Reading a nanobody interface, mutant by mutant

The starting design is a 126-residue nanobody that sits across a helix and neighbouring strands of its target, a YolD-like family protein from Flavobacteriales. Every structure and outcome here is computed rather than measured.

Target sequence: MKTTTLAGTPTLIQKEDIPNLRFPKEPLQRSKDEQSILRKTLRDSMVLGNIHHRKIRIVFQDEEGIKEVRTTIWAADDRFIVLKKGVSIPVDRVVEITF

Starting nanobody: QVQLVESGGGLVQPGGSLRLSCAASGFPFSSPSVIYSGWFRQAPGQGLEAVAAIFNRGGSIYYADSVKGRFTISRDNSKNTLYLQMNSLRAEDTAVYYCAAVILIYDEELELELYWGQGTLVTVSS

Co-folded model of the target and the binder:
Amino acid sequence: MKTTTLAGTPTLIQKEDIPNLRFPKEPLQRSKDEQSILRKTLRDSMVLGNIHHRKIRIVFQDEEGIKEVRTTIWAADDRFIVLKKGVSIPVDRVVEITF
Amino acid sequence: QVQLVESGGGLVQPGGSLRLSCAASGFPFSSPSVIYSGWFRQAPGQGLEAVAAIFNRGGSIYYADSVKGRFTISRDNSKNTLYLQMNSLRAEDTAVYYCAAVILIYDEELELELYWGQGTLVTVSS
């Protein structure tokens, strides 16, 4: 299924640029079902990154708009996703993860 | 029950040194189930950053570019303790430092768990 957002196409950035971003404190709105799906997706992403060394696509929203990175996940919990090279994204700002 | 306990943080002047320790219980750091163990840090108002890690498969070691040549990660398996030797400390190294491990919990269905310590504060200030 393809979805086009009104906010436009995510801006592809490098993971090394993430520390320069600012994230609003307000979490993105998610239903209980969406939160459960995200939790499982994060667990699967850790296996893909640590066991299979596969890159994934992470779409997220900082204060400027929607961005994406394509990299591997080293660690994830309810608060942060830690990527290869050690940078992190707040889980509360994640829009979509695709393999 | 898995537990990680950090110690060794404190106040230090620029150019100084500290050694952080992380004692693990409930699992051995040397277990093949451990994917990696390492140190993360979070400066005030910043996101979490991986500082150094030992990957059990292959024995490789990761360092963040900002700490290469100044920090050394090591592990004493007989004491089940992970160390971070921090030399030539700078103000930008000020952060809460967390010990962490990523552990394989379930072989038939691959599940990884991330465990954190409570953190130890390092302040680098003149």

Numbering runs sequentially along each chain, not by an antibody scheme. The binder's Tyr36 in CDR1 and Phe55 and Tyr62 in CDR2 gather around the target's Trp74. Its Ile35 in CDR1 and Leu110 and Leu112 in CDR3 meet the target helix, while its Leu114 rests on target Ala75 and Ala76. In the framework, Phe40 touches target Val82, and the backbones of Leu48 and Ala50 hydrogen-bond to target Ser88 and Gly86, respectively.

Does the mutant with Y36T and L110Y bind more tightly or more loosely than the start? More loosely, by prediction. Binder Tyr36 lies against target Trp74 and hydrogen-bonds to its backbone, while binder Leu110 touches target Val47. Threonine may be too short to replace the tyrosine, but the mutant has no reliable pose, and neither mutation can be blamed alone.

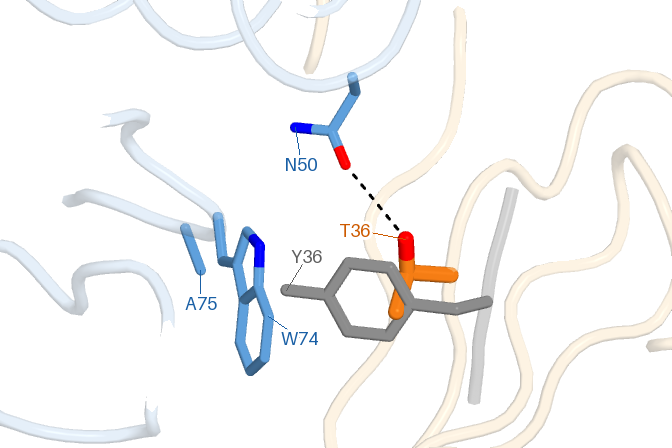
Y36T is shown with the old side chain in gray, the new one in orange, and target Asn50, Trp74 and Ala75 in blue. These views use one predicted model apiece and draw its polar contacts as dashes; a bond that most other predictions lack is treated as absent in the text.

Could F55I weaken the interaction? Yes, it is predicted to. The binder's Phe55 sets a flat ring against target Trp74. Where isoleucine would sit is uncertain, but its branched shape plausibly fits the tryptophan less well.

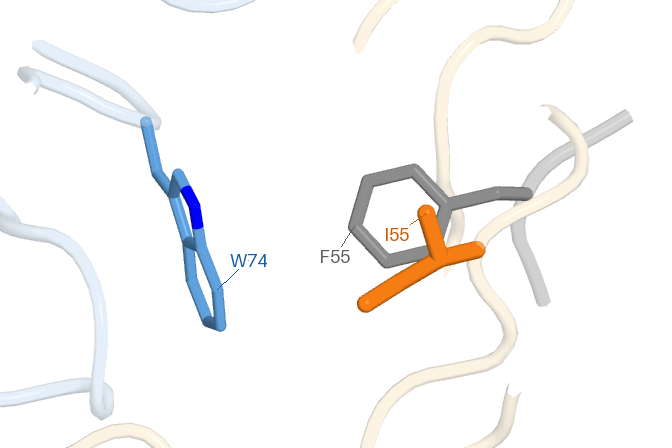
F55I is shown beside target Trp74.

Does Y62W weaken or strengthen binding? It strengthens predicted binding. Binder Tyr62 touches target Trp74 and Lys85 and hydrogen-bonds to the lysine's backbone. Tryptophan gives up that bond but keeps the packing and extends it to target Gly86, suggesting that broader coverage is worth more here. Y62W is carried forward in the best design so far.

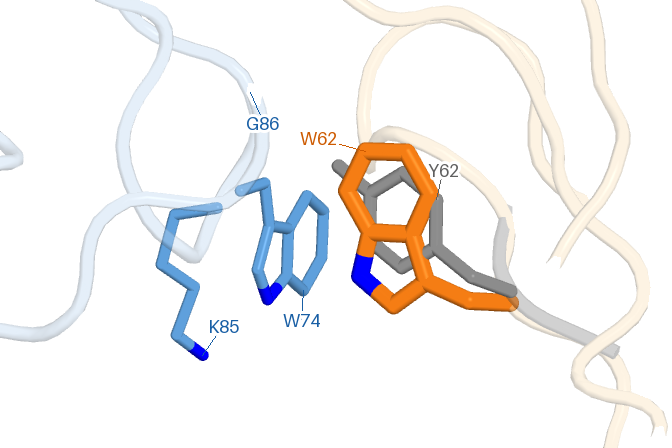
Y62W is shown with target Trp74, Lys85 and Gly86.

Is R57V enhancing, neutral or detrimental for affinity? Detrimental, as computed. The binder's Arg57, in CDR2, only grazes target Ile51, and the shorter valine makes no lasting contact. So faint a contact hardly explains the loss.

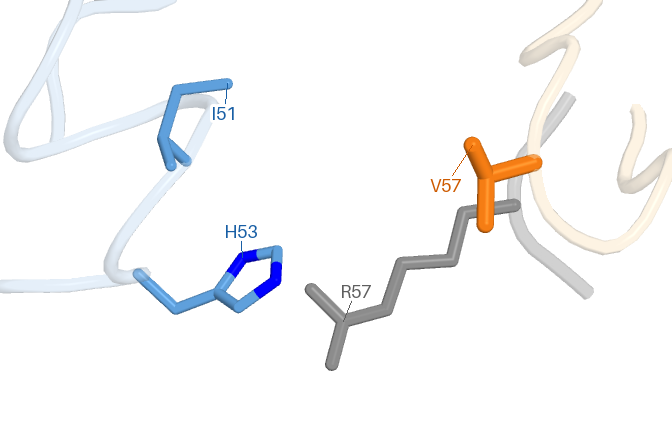
R57V is shown near target Ile51 and His53.

Is binding worse or better with I35M and W62D? It is predicted to be far worse. Binder Ile35 rests on target Asn50, and binder Trp62 covers target Trp74, Lys85 and Gly86. The mutant cannot be placed with confidence. Trading a broad ring for a small, charged aspartate is a plausible cause, though I35M may contribute.

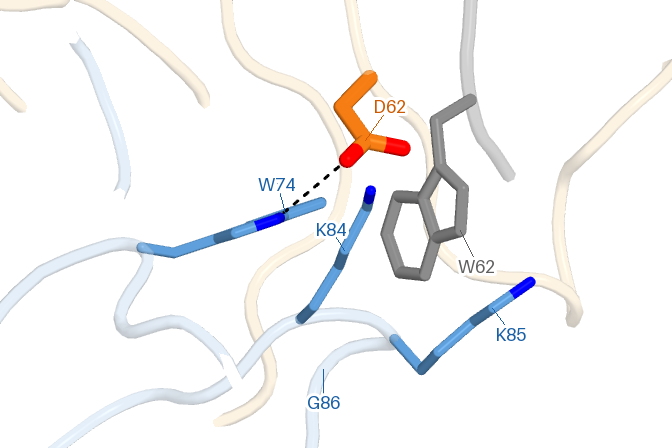
W62D is shown with target Trp74, Lys84, Lys85 and Gly86.

Would you call W62P with L104I beneficial, detrimental or neutral? Strongly detrimental, the prediction says, and no dependable pose emerges. Binder Leu104, in CDR3, has no stable target contact to lose, so suspicion falls on position 62. Proline cannot supply tryptophan's surface and may distort the backbone, although its effect is not isolated.

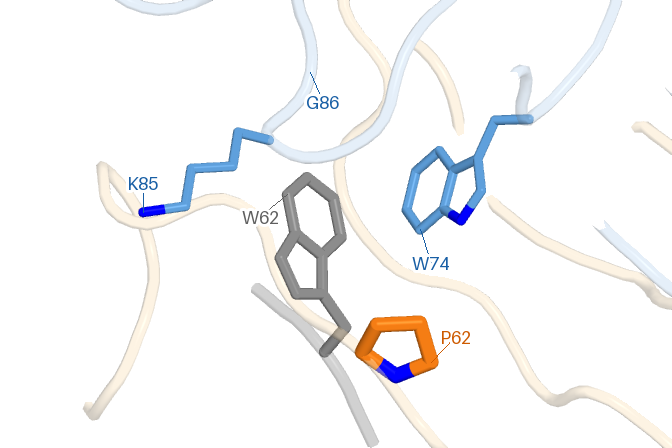
W62P is shown with target Trp74, Lys85 and Gly86.

Does the F55N mutant hold the target more tightly or more loosely than the best design so far? More loosely, as modelled. The small, polar asparagine loses phenylalanine's contact with target Trp74, and binder Tyr36 shifts its hydrogen bond from that residue's backbone to target Asn50. Together with F55I, this suggests that position 55 needs its aromatic ring.

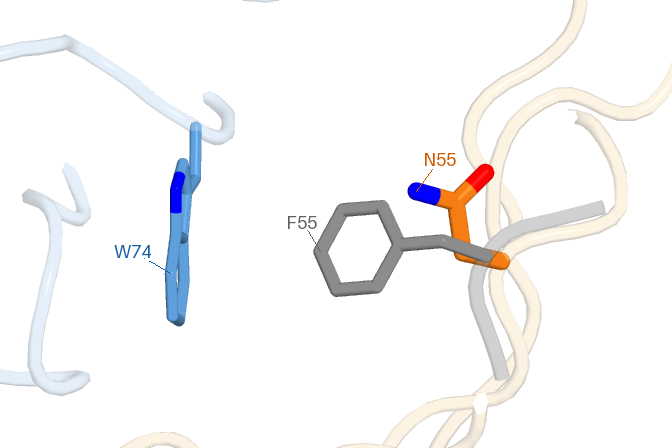
F55N is shown beside target Trp74.

Could I35S with Y36M weaken the interaction? Probably not; predicted binding stays similar, and the pair is not kept. Binder Ser35 still touches target Asn50 and adds a hydrogen bond to it, while binder Met36 lies against target Trp74 without tyrosine's bond to the backbone. The gain and the loss may cancel.

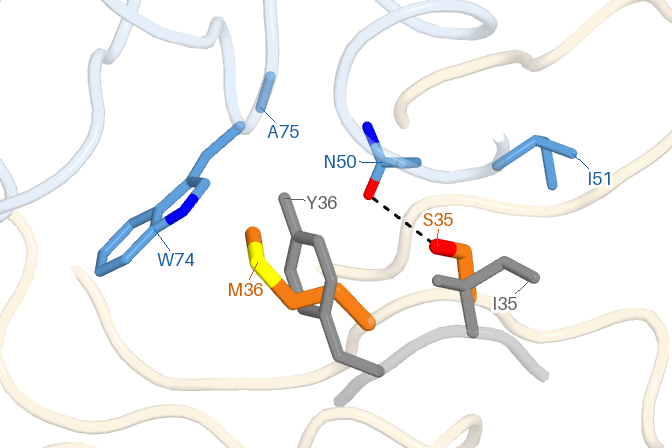
Y36M and I35S are shown with target Asn50, Ile51, Trp74 and Ala75.

Do W62Y and L104R together weaken or strengthen binding? They weaken it in the prediction. The binder's restored Tyr62 touches target Trp74 and regains its hydrogen bond, but lacks tryptophan's packing against target Lys85 and Gly86. Binder Arg104, like the leucine before it, finds no consistent contact. This agrees with the earlier preference for tryptophan, though arginine could share the cost.

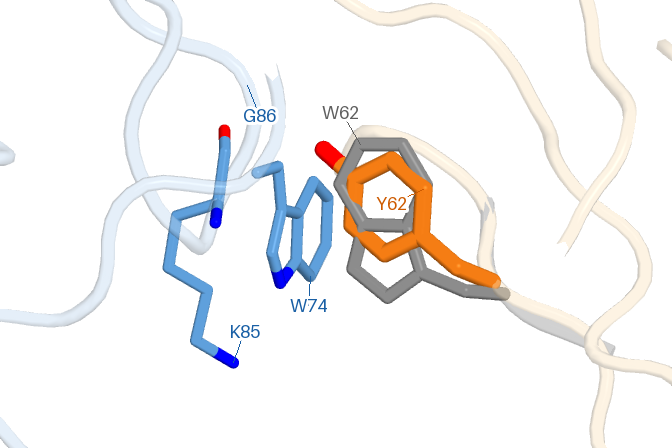
W62Y is shown with target Trp74, Lys85 and Gly86.

How would you classify I35L with R57N: enhancing, neutral or detrimental? Detrimental to computed affinity. Binder Leu35 touches target Ile51 in place of Asn50, and binder Asn57 loses arginine's light touch on that same Ile51. Either could matter, since even an isomer can redirect packing, and replacing Arg57 has already proved costly on its own.

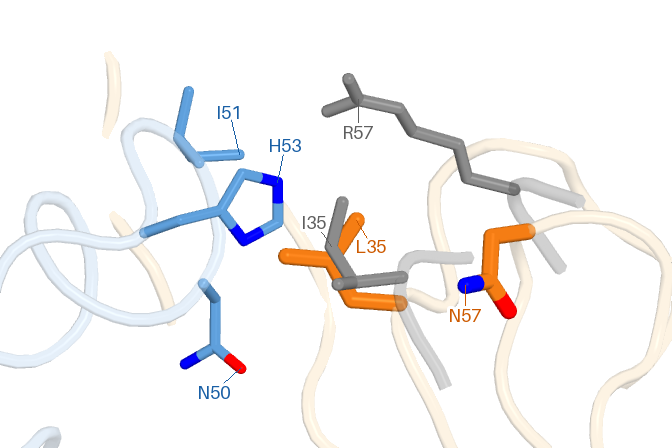
I35L and R57N are shown with target Asn50, Ile51 and His53.

Do Y36L and V102S make binding worse or better? Much worse, by prediction. Binder Tyr36 both touches and hydrogen-bonds to target Trp74, and binder Val102, in CDR3, brushes target Met46 and Trp74. Leucine's side chain cannot make that bond, and serine removes nonpolar surface nearby. These losses may compound, but there is no trustworthy pose to confirm it.

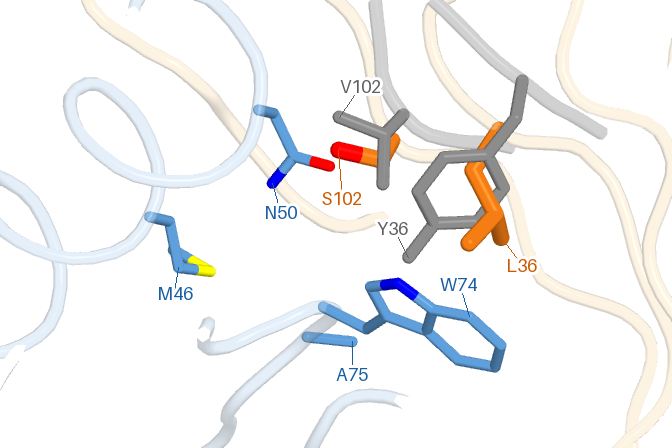
Y36L and V102S are shown with target Met46, Asn50, Trp74 and Ala75.

Which label fits I35T with L112I: beneficial, detrimental or neutral? Detrimental, as modelled. Binder Thr35 still meets target Asn50, and binder Ile112 keeps leucine's contacts with target Met46, Val47 and Asn50. The binder's Leu104 even gains contact with target Ile51, so the contacts do not explain this decline.

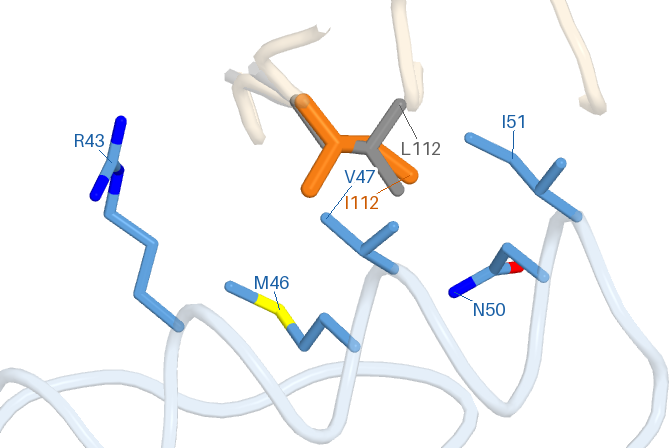
L112I is shown with target Arg43, Met46, Val47, Asn50 and Ile51.

Is the grip tighter or looser with L104Y and L112N? It is predicted to be far looser, and the mutant's placement is uncertain. Binder Leu104 has no settled contact, whereas binder Leu112 lies on target Met46, Val47 and Asn50. A polar asparagine probably suits this largely hydrophobic patch poorly, though the bulky tyrosine may also interfere.

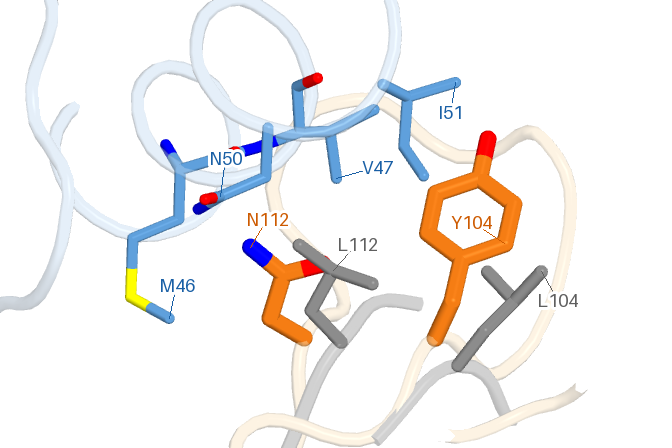
L112N and L104Y are laid onto the earlier design's pose beside target Met46, Val47, Asn50 and Ile51.

Could L104E weaken the interaction? That is unlikely; computed binding is about the same, and the mutation is not kept. The binder's new glutamate just skims target Ile51, where leucine has no persistent contact. A charge is probably tolerated because it can stay in water at the interface's edge.

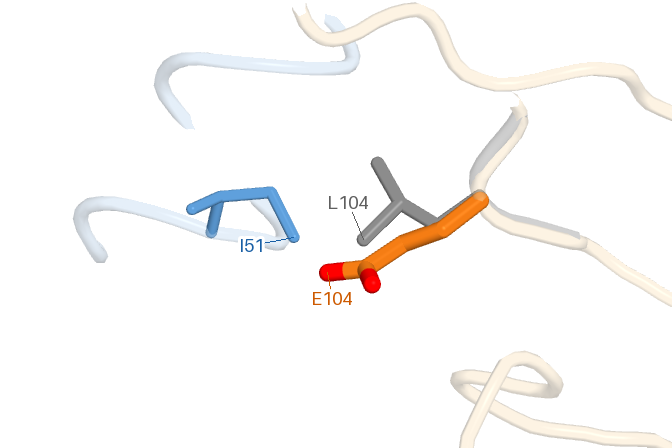
L104E is shown near target Ile51.

Do L110Y and L112V weaken or strengthen binding? Neither; it is predicted to hold steady, so the best design so far stands. Binder Tyr110 exchanges leucine's glancing contact with target Val47 for packing against target Ile51. Binder Val112 keeps target Met46 and Val47 and trades Asn50 for Ile51. The larger ring may make up for the smaller valine.

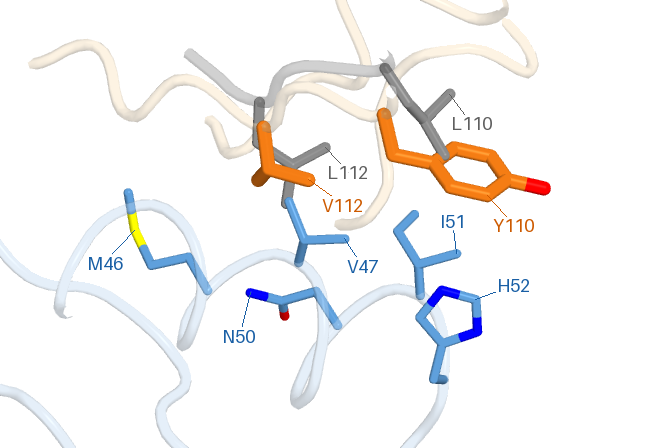
L112V and L110Y are shown with target Met46, Val47, Asn50, Ile51 and His52.

Is the effect of L112D enhancing, neutral or detrimental? Severely detrimental to predicted affinity. No convincing pose is found once binder Leu112 stops covering target Met46, Val47 and Asn50. This lone mutation shows that the position matters, probably because burying aspartate there would strip water from its charge with little in return.

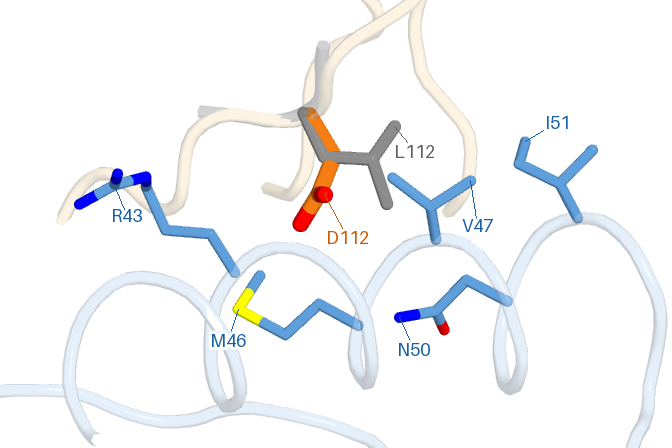
L112D is laid onto the earlier design's pose beside target Arg43, Met46, Val47, Asn50 and Ile51.

Is binding worse or better with Y36H and L114F? Far better, by prediction, and both are kept. Binder His36 retains tyrosine's packing and hydrogen bond with target Trp74 and adds a hydrogen bond to target Asn50. Binder Leu114 touches only target Ala75 in the preceding best design, whereas Phe114 spans Ala75, Ala76, Asp77 and Val82. Elsewhere, binder Val102 gains contact with target Ala75, and the framework's Trp116 with target Arg79 and Phe80. Added polar bonding and fuller packing may both help, but their shares cannot be separated.

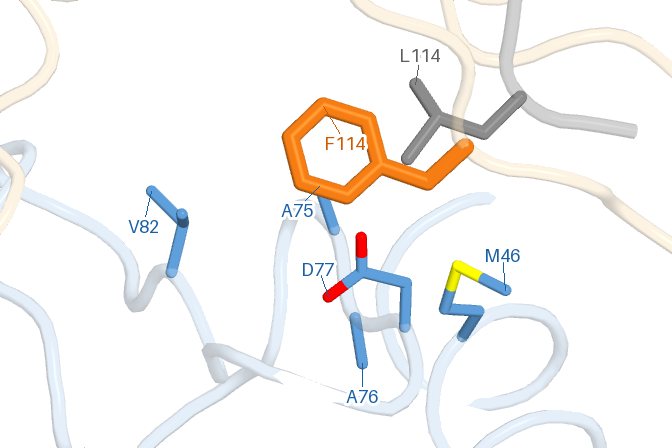
L114F is shown with target Met46, Ala75, Ala76, Asp77 and Val82.

The best design overall carries Y36H, Y62W and L114F. Its interface is modelled with confidence, and it is predicted to bind far better than the start.

Final nanobody: QVQLVESGGGLVQPGGSLRLSCAASGFPFSSPSVIHSGWFRQAPGQGLEAVAAIFNRGGSIWYADSVKGRFTISRDNSKNTLYLQMNSLRAEDTAVYYCAAVILIYDEELELEFYWGQGTLVTVSS

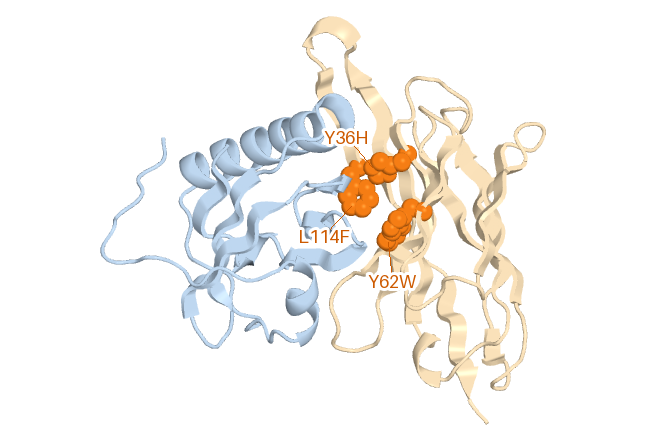
The whole final complex is shown with the target in pale blue, the binder in pale orange, and the side chains changed by Y36H, Y62W and L114F as orange spheres.

What does this target want from a binder? The predictions favor aromatic rings around its Trp74, with phenylalanine at binder position 55 and tryptophan at 62. They favor histidine at binder position 36, bridging target Trp74 and Asn50, together with phenylalanine at 114, covering the surface around target Ala75 and Val82. Against the target helix they favor a hydrophobic side chain at binder position 112, either leucine or valine paired with Tyr110. The framework contacts persist, though no mutant tests them.

The predictions argue against aspartate at binder position 112, against removing the rings at 55 and 62, and, for less clear reasons, against shortening the binder's Arg57. A new negative charge appears tolerable at the edge, at binder position 104, but is best kept away from the target's hydrophobic surfaces.